# Editing a minibinder against H/ACA ribonucleoprotein complex subunit 2

A leucine on the face of a helix marks the middle of this site on H/ACA ribonucleoprotein complex subunit 2. Around it lie other nonpolar side chains, a histidine, an acidic pair and a loop bearing a tryptophan. All structures here are predicted, and every binding outcome is computed from them rather than measured.

Target sequence: MANEQSAAWPIADEALSTELLDLVQQASHYRQLKKGANEATKTLNRGTSELIILAADTSPLAILLHLPLLCEDKNTPYVYVPSKVALGRACGVSRAVIAASITTNEASDLTAQIRNIKLKVERLMI

Starting binder sequence: SLAARRKRRPLNPLMAAIEKAIKDVPSLSLEEKKAQVKLVEKNVNFLKKYEDDPIVGRAIKEFEVKGEVKKKEVEAEQ

Backbone model:
């Protein structure tokens, strides 16, 4: 089996990817979403990111490979979904999105869902 | 330990991507080669945050030398 996915690690299976994209769509509605690699980087540096979602089909993948390192430094969970087109659609835009950041909101109705998904992502990282 | 290996896991693909972007691929367009130069510069600069790791520190020195050679070669094509 080829090791193509070793660069895009951890990658969500189909069920988790569906949950992640649903959370992204809801986070967009609650204004708890930043889209794009530069915006995701800013949320990590500011300490306002709860979870980073990356697209494994980004070409070249190298344009987002600094984000996992930054996430490790900031102790922020991160995970790849397979499709940048699907991620873009979940973000509410018609173009592909290679990275998204779900941001902190203390008063949000999403807090429990974010916590549950963070735990699932953290289990992949074992 | 698993904790110690977590940072190595994302470091290795990044360093491999820099190595790939440094290599000459004659079939690439000039625009693609310029993008490779920018990608190398951006990622090498980011790696400097980890230069106290002896492996990363040596790789940065090598990448800076090879990246500058590639940058001059691409500039000569313009």
């Amino acid at each position: 089996m080829a090791n193509e996915q070793s660069a895009a690690w951890p990658i969500a299976d189909e069920a988790l990817s569906t949950e992640l994209l649903d959370l992204v769509q809801q986070a967009s509605h609650y204004r708890q979403l930043k889209k794009g690699a530069n915006e995701a980087t800013k949320t990590l540096n500011r300490g306002t990111s709860e979870l980073i979602i990356l697209a494994a089909d980004t070409s070249p993948l190298a344009i987002l490979l600094h984000l996992p390192l930054l996430c490790e430094d900031k102790n922020t969970p991160y995970v790849y979904v397979p499709s940048k087109v699907a991620l873009g659609r979940a973000c509410g835009v018609s173009r592909a999105v290679i990275a998204a950041s779900i941001t902190t909101n203390e008063a949000s109705d999403l807090t429990a869902q974010i916590r549950n998904i963070k735990l699932k992502v953290e289990r992949l990282m074992i | 330990s698993l904790a110690a290996r977590r940072k190595r896991r994302p470091l290795n693909p990044l360093m491999a991507a820099i190595e790939k972007a440094i290599k000459d691929v004659p079939s690439l367009s000039l625009e693609e080669k310029k993008a490779q130069v920018k990608l190398v510069e951006k990622n090498v600069n980011f790696l400097k945050k980890y230069e106290d790791d002896p492996i990363v520190g040596r790789a940065i020195k090598e990448f800076e030398v090879k990246g500058e050679v590639k940058k001059k070669e691409v500039e000569a094509e313009q």

The 78-residue binder meets the target with its first two helices. Each design is made from the template, meaning the best binder so far, and compared with it.

## K7R/L11I

In helix 1, binder Lys7 rests against target Glu72 and forms a salt bridge with Asp73, while binder Leu11 touches target Leu69. Predicted affinity is about the same, so the template stays. Arg7 keeps the salt bridge and Ile11 the nonpolar contact, suggesting that similar chemistry serves equally well.

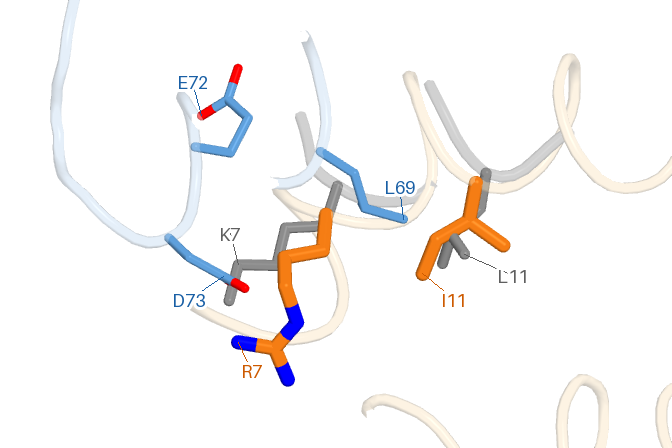
K7R/L11I, with old side chains in gray, new ones in orange, and target Leu69, Glu72 and Asp73 in blue. Here and below, any dashes link polar atoms that lie close in one sampled model; the text counts only contacts that most of the models share.

## L14P/Y50R

Binder Leu14 touches target Leu65. Binder Tyr50, in helix 2, lies against target Leu69 and hydrogen-bonds to Asp73. The pair is predicted to diminish binding greatly and is dropped. No reliable pose emerges. Proline may disrupt helix 1, and arginine may replace the aromatic ring poorly, but the effects cannot be separated here.

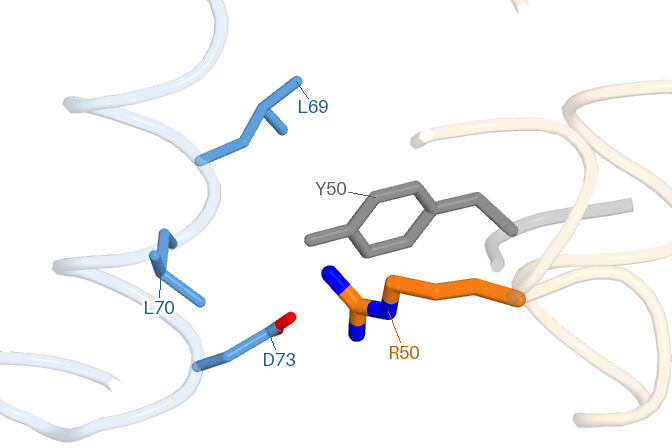
Y50R, overlaid on the template's pose, with target Leu69, Leu70 and Asp73.

## K7R/Y50R

The binder's Lys7 and Tyr50 both engage target Asp73. With arginine at both positions, predicted affinity is far lower, and the template stands. The binder's placement becomes uncertain. Since K7R is tolerated alongside L11I, suspicion falls on losing the tyrosine.

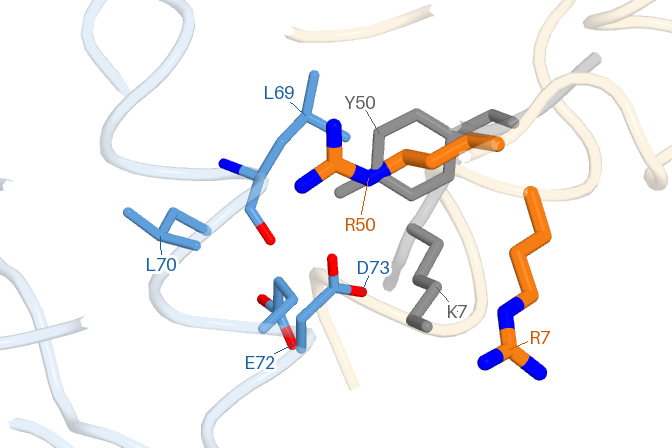
K7R/Y50R, overlaid on the template's pose, with target Leu69, Leu70, Glu72 and Asp73.

## K42F

Binder Lys42, in helix 2, only grazes target Asn38 and His66. The edit is predicted to boost binding, and this design becomes the template. Phe42 settles against His66, probably because a flat ring offers the histidine more surface than a flexible, charged chain does.

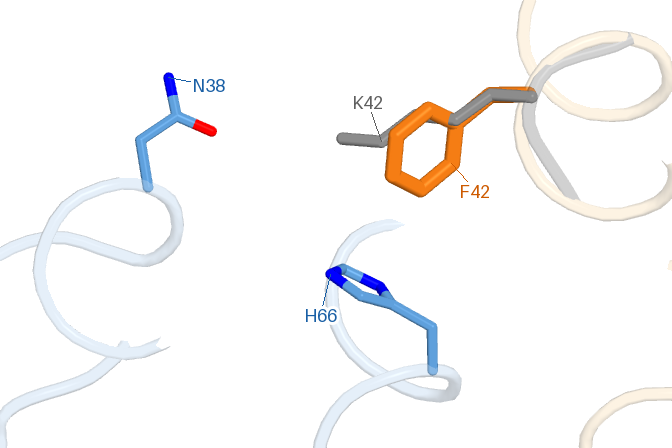
K42F beside target Asn38 and His66.

## P10G/E62K

Binder Pro10 sits against target Pro68, Leu69 and Glu72, whereas binder Glu62, in helix 3, has no lasting target contact. Predicted affinity is higher, and both edits enter the template. Gly10 merely brushes Leu69, but binder Arg6 now lies against target Glu72 and Met125, while binder Lys7 loses its packing against Asp73. Removing the proline ring may let helix 1 settle differently, though neither edit can be credited alone.

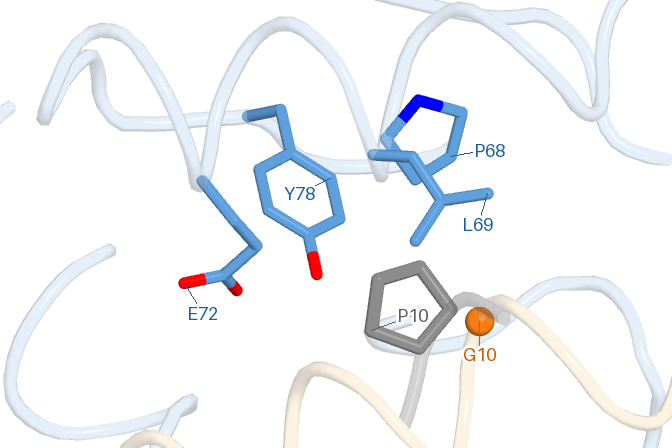
P10G with target Pro68, Leu69, Glu72 and Tyr78.

## E68G

Binder Glu68 lies in helix 3 and makes no consistent contact with the target. Predicted binding is essentially unchanged, and the edit is not kept. Gly68 finds no partner either, which likely explains the indifference.

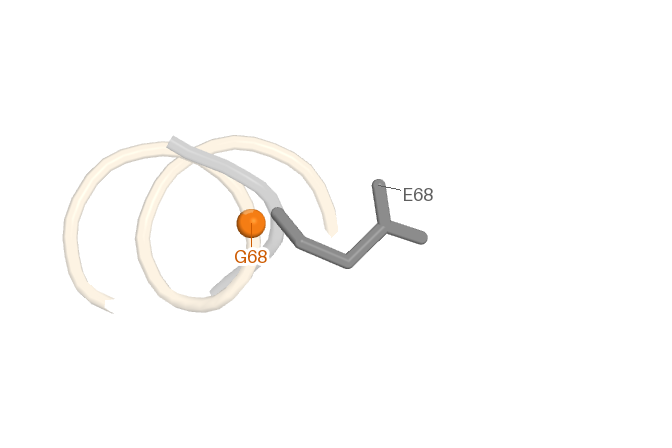
E68G, with no target residue near enough to draw.

## K66E

This edit reverses the charge of binder Lys66, another helix 3 residue outside the interface. Predicted affinity holds about level, leaving the template as it is. Glu66 is apparently too far from the target for its charge to matter.

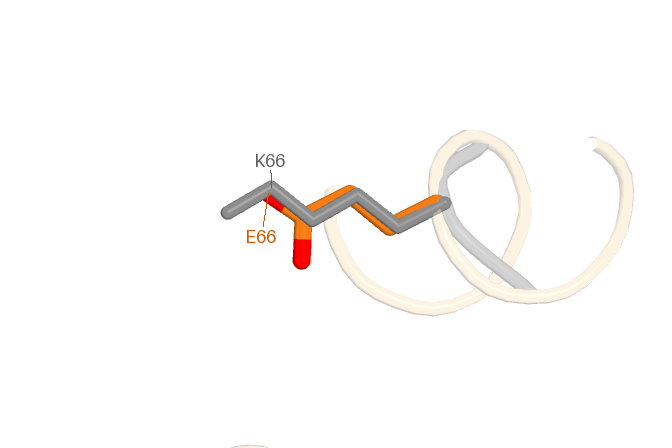
K66E, with no target residue within drawing range.

## R9E/L39V

Binder Arg9 leans on target Trp9, and binder Leu39 covers target Ala62 and Ile63. Together the edits are expected to hurt badly, and neither is kept. The pose shifts, Glu9 has no stable contact, and Val39 only skims Ile63. Valine may be too short, and glutamate lacks the long, cationic side chain that suits a tryptophan ring. Either could be responsible.

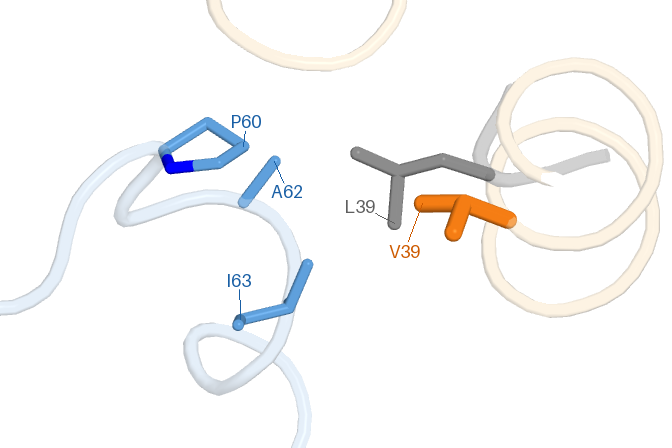
L39V with target Pro60, Ala62 and Ile63.

## K7Y/Y50W

In the current template, binder Lys7 just brushes target Leu69, while binder Tyr50 rests on that leucine and hydrogen-bonds to target Asp73. Predicted affinity is much lower, so the template is retained. The complex cannot be modelled with confidence. Tryptophan is bulkier than tyrosine and lacks its hydroxyl, so an aromatic ring may not be enough, although Tyr7 could also contribute.

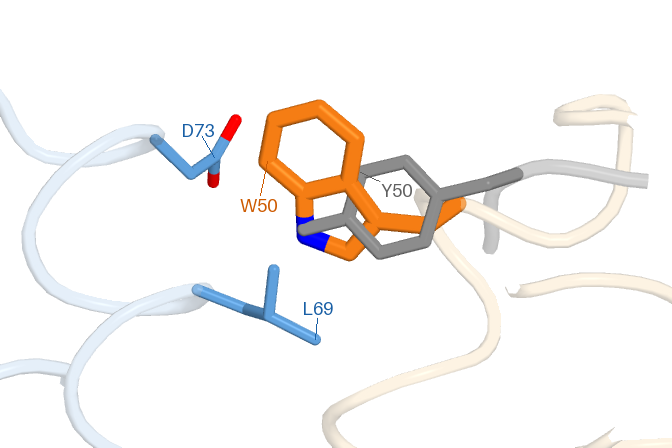
Y50W with target Leu69 and Asp73.

## L11K

Binder Leu11 makes a nonpolar contact with target Leu69. This single edit is predicted to diminish binding sharply and is discarded. No dependable pose remains. Given that isoleucine is tolerated, the likely problem is the cost of pressing a charge against a hydrophobic surface.

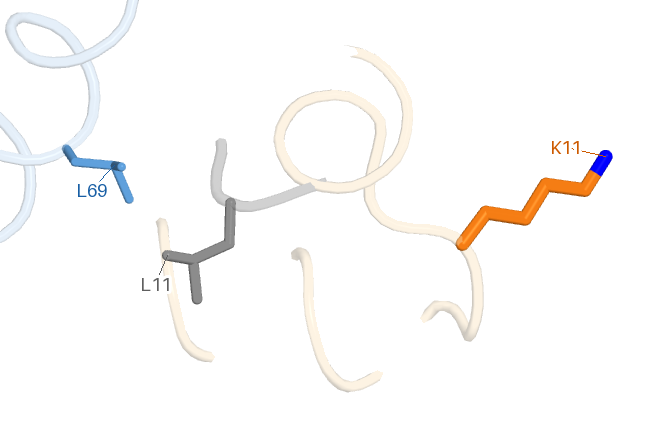
L11K, overlaid on the template's pose, with target Leu69.

## F42K

Binder Phe42, which lies against target His66, returns to the original lysine. Predicted affinity is lower, so phenylalanine stays. Lys42 makes only glancing contact with target Asn38, supporting the inference that a ring against His66 is useful.

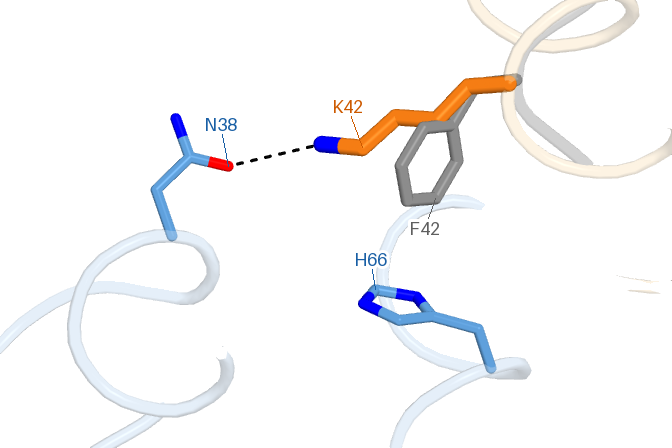
F42K beside target Asn38 and His66.

## G10R/L11W

Binder Gly10 lightly touches target Leu69, and binder Leu11 sits firmly against it. Enlarging both is expected to hurt severely, and the design is set aside. Arg10 and Trp11 each reach Leu69, but binder Arg6 loses its packing against target Glu72 and Met125. The added bulk may keep helix 1 from seating closely.

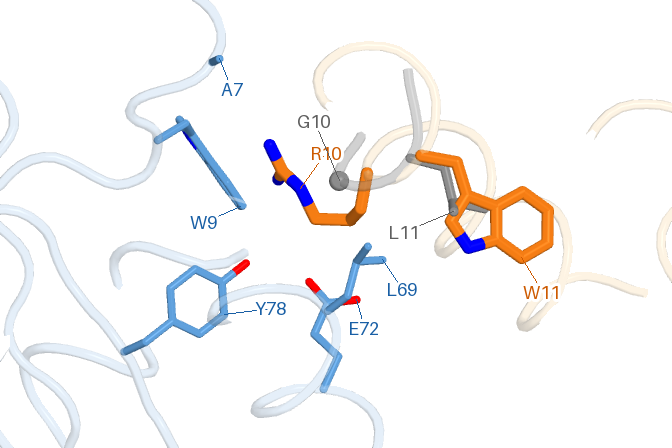
G10R/L11W with target Ala7, Trp9, Leu69, Glu72 and Tyr78.

## R9P/N43Y

Binder Arg9 contacts target Trp9, and binder Asn43, in helix 2, hydrogen-bonds to the backbone of target Ala62. Predicted affinity is far lower, and the template is unchanged.

In a shifted pose, Pro9 touches target Trp9 and Glu72, while Tyr43 hydrogen-bonds to the target backbone at Ala62 and Ile63 and reaches His66. Binder Arg8 gains a salt bridge to target Asp73, but binder Arg6 loses its hold on Glu72 and Met125. The new contacts apparently do not repay the loss of the old arrangement.

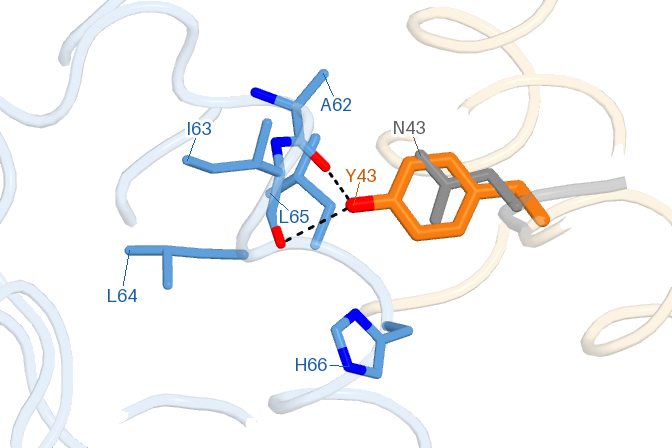
N43Y with target Ala62, Ile63, Leu64, Leu65 and His66.

## R9G

This edit removes the side chain that binder Arg9 lays against target Trp9. It is predicted to diminish binding greatly and is not carried forward. The binder has no well-defined placement. Losing contact with the tryptophan ring is a plausible cause, and glycine may also loosen helix 1.

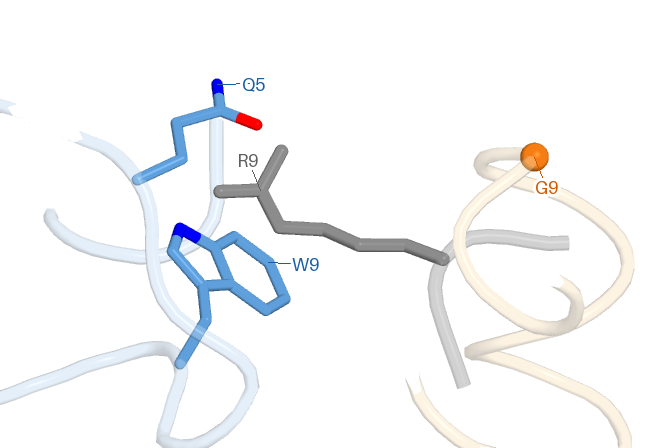
R9G, overlaid on the template's pose, with target Gln5 and Trp9.

## R6V/R9L

Binder Arg6 touches target Trp9 and Met125 and forms a salt bridge with Glu72, while binder Arg9 shares the tryptophan. Predicted affinity is much lower, so both arginines stay. No trustworthy pose is found. Nonpolar replacements can supply neither the salt bridge nor a cation's attraction to the ring, which may explain the joint result.

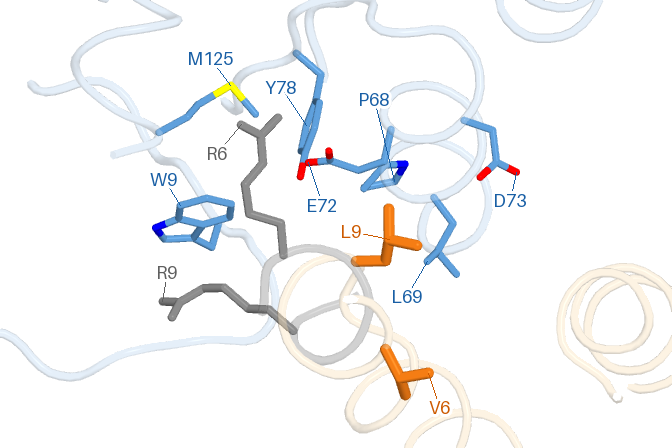
R6V/R9L, overlaid on the template's pose, with target residues including Trp9, Glu72 and Met125.

## P13V

Binder Pro13, in helix 1, touches target Ala7. The edit is expected to help and joins the template. Val13 keeps that contact and also reaches target Leu65, and binder Arg6 gains a hydrogen bond to the backbone of target Met125. Binder Leu14 and Phe46 give up contacts with target Leu65 and Leu70, respectively. Valine may fill this nonpolar space better, or its backbone NH may help the helix adjust.

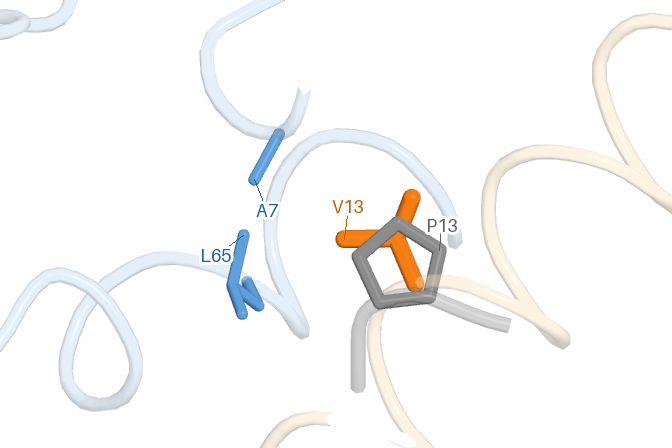
P13V with target Ala7 and Leu65.

## L11I/F46Y

Binder Leu11 and Phe46 both meet target Leu69, and Phe46 also lies against His66. Predicted affinity is about the same, and neither edit is adopted. Ile11 and Tyr46 preserve these contacts. The new hydroxyl bonds to the backbone of target Leu70, while binder Tyr50 loses its packing against Asp73, so gain and loss may cancel.

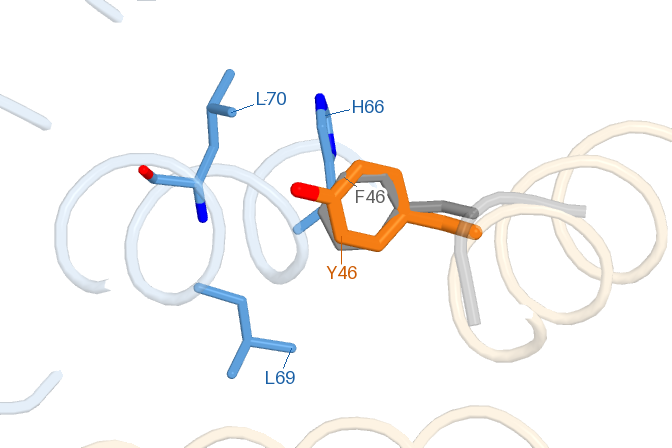
F46Y with target His66, Leu69 and Leu70.

## Y50R

Binder Tyr50 spans target Leu69 and Asp73, hydrogen-bonding to the latter. On its own, the edit is expected to hurt greatly, and tyrosine stays. Arg50 forms a salt bridge with Asp73, but it no longer covers Leu69 and the pose shifts. Pairing charges seems a poor substitute for the combination of ring and hydroxyl.

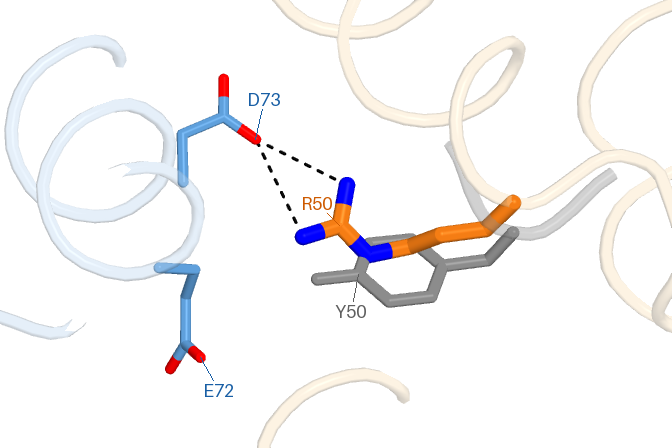
Y50R, with the template overlaid on the new pose, beside target Glu72 and Asp73.

## The final template: P10G/P13V/K42F/E62K

The best design is the one produced by P13V, which also carries K42F and P10G/E62K. Its predicted affinity is far higher than the starting binder's, and its interface is modelled with confidence.

Final binder sequence: SLAARRKRRGLNVLMAAIEKAIKDVPSLSLEEKKAQVKLVEFNVNFLKKYEDDPIVGRAIKKFEVKGEVKKKEVEAEQ

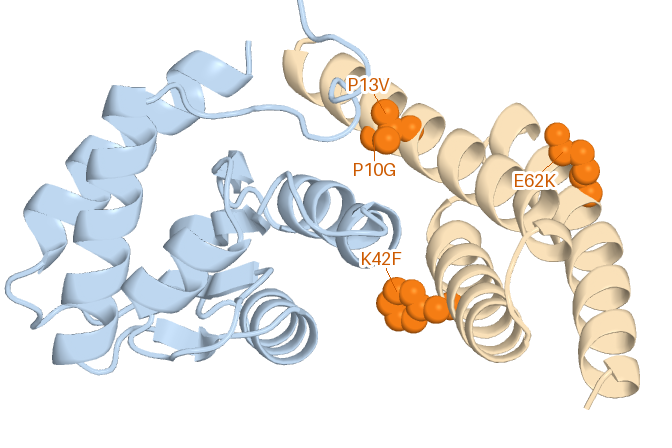
The final complex, with the target in pale blue, the binder in pale orange, and side chains that differ from the start as orange spheres.

## What the target wants

On binder helix 1, the predictions favor arginines at positions 6 and 9 around target Trp9, with Arg6 also engaging Glu72 and Met125. They favor leucine or isoleucine at 11 against target Leu69, and valine over proline at 13. Glycine at 10 is supported only jointly with Lys62.

On helix 2, they favor phenylalanine at 42 against target His66, phenylalanine or tyrosine at 46, and tyrosine at 50 to span target Leu69 and Asp73. Binder Leu14 and Leu39 add nonpolar contact, Asn43 a hydrogen bond to the target backbone, and Lys49 a salt bridge to Asp73, though none is tested alone.

The predictions argue against glycine at binder position 9, lysine at 11 or 42 and arginine at 50, and against enlarging 10 and 11 together. The single edits in helix 3 make little difference. Overall, they favor well-fitted aliphatic and aromatic side chains over the target's nonpolar helix face, with positive charges at its edge.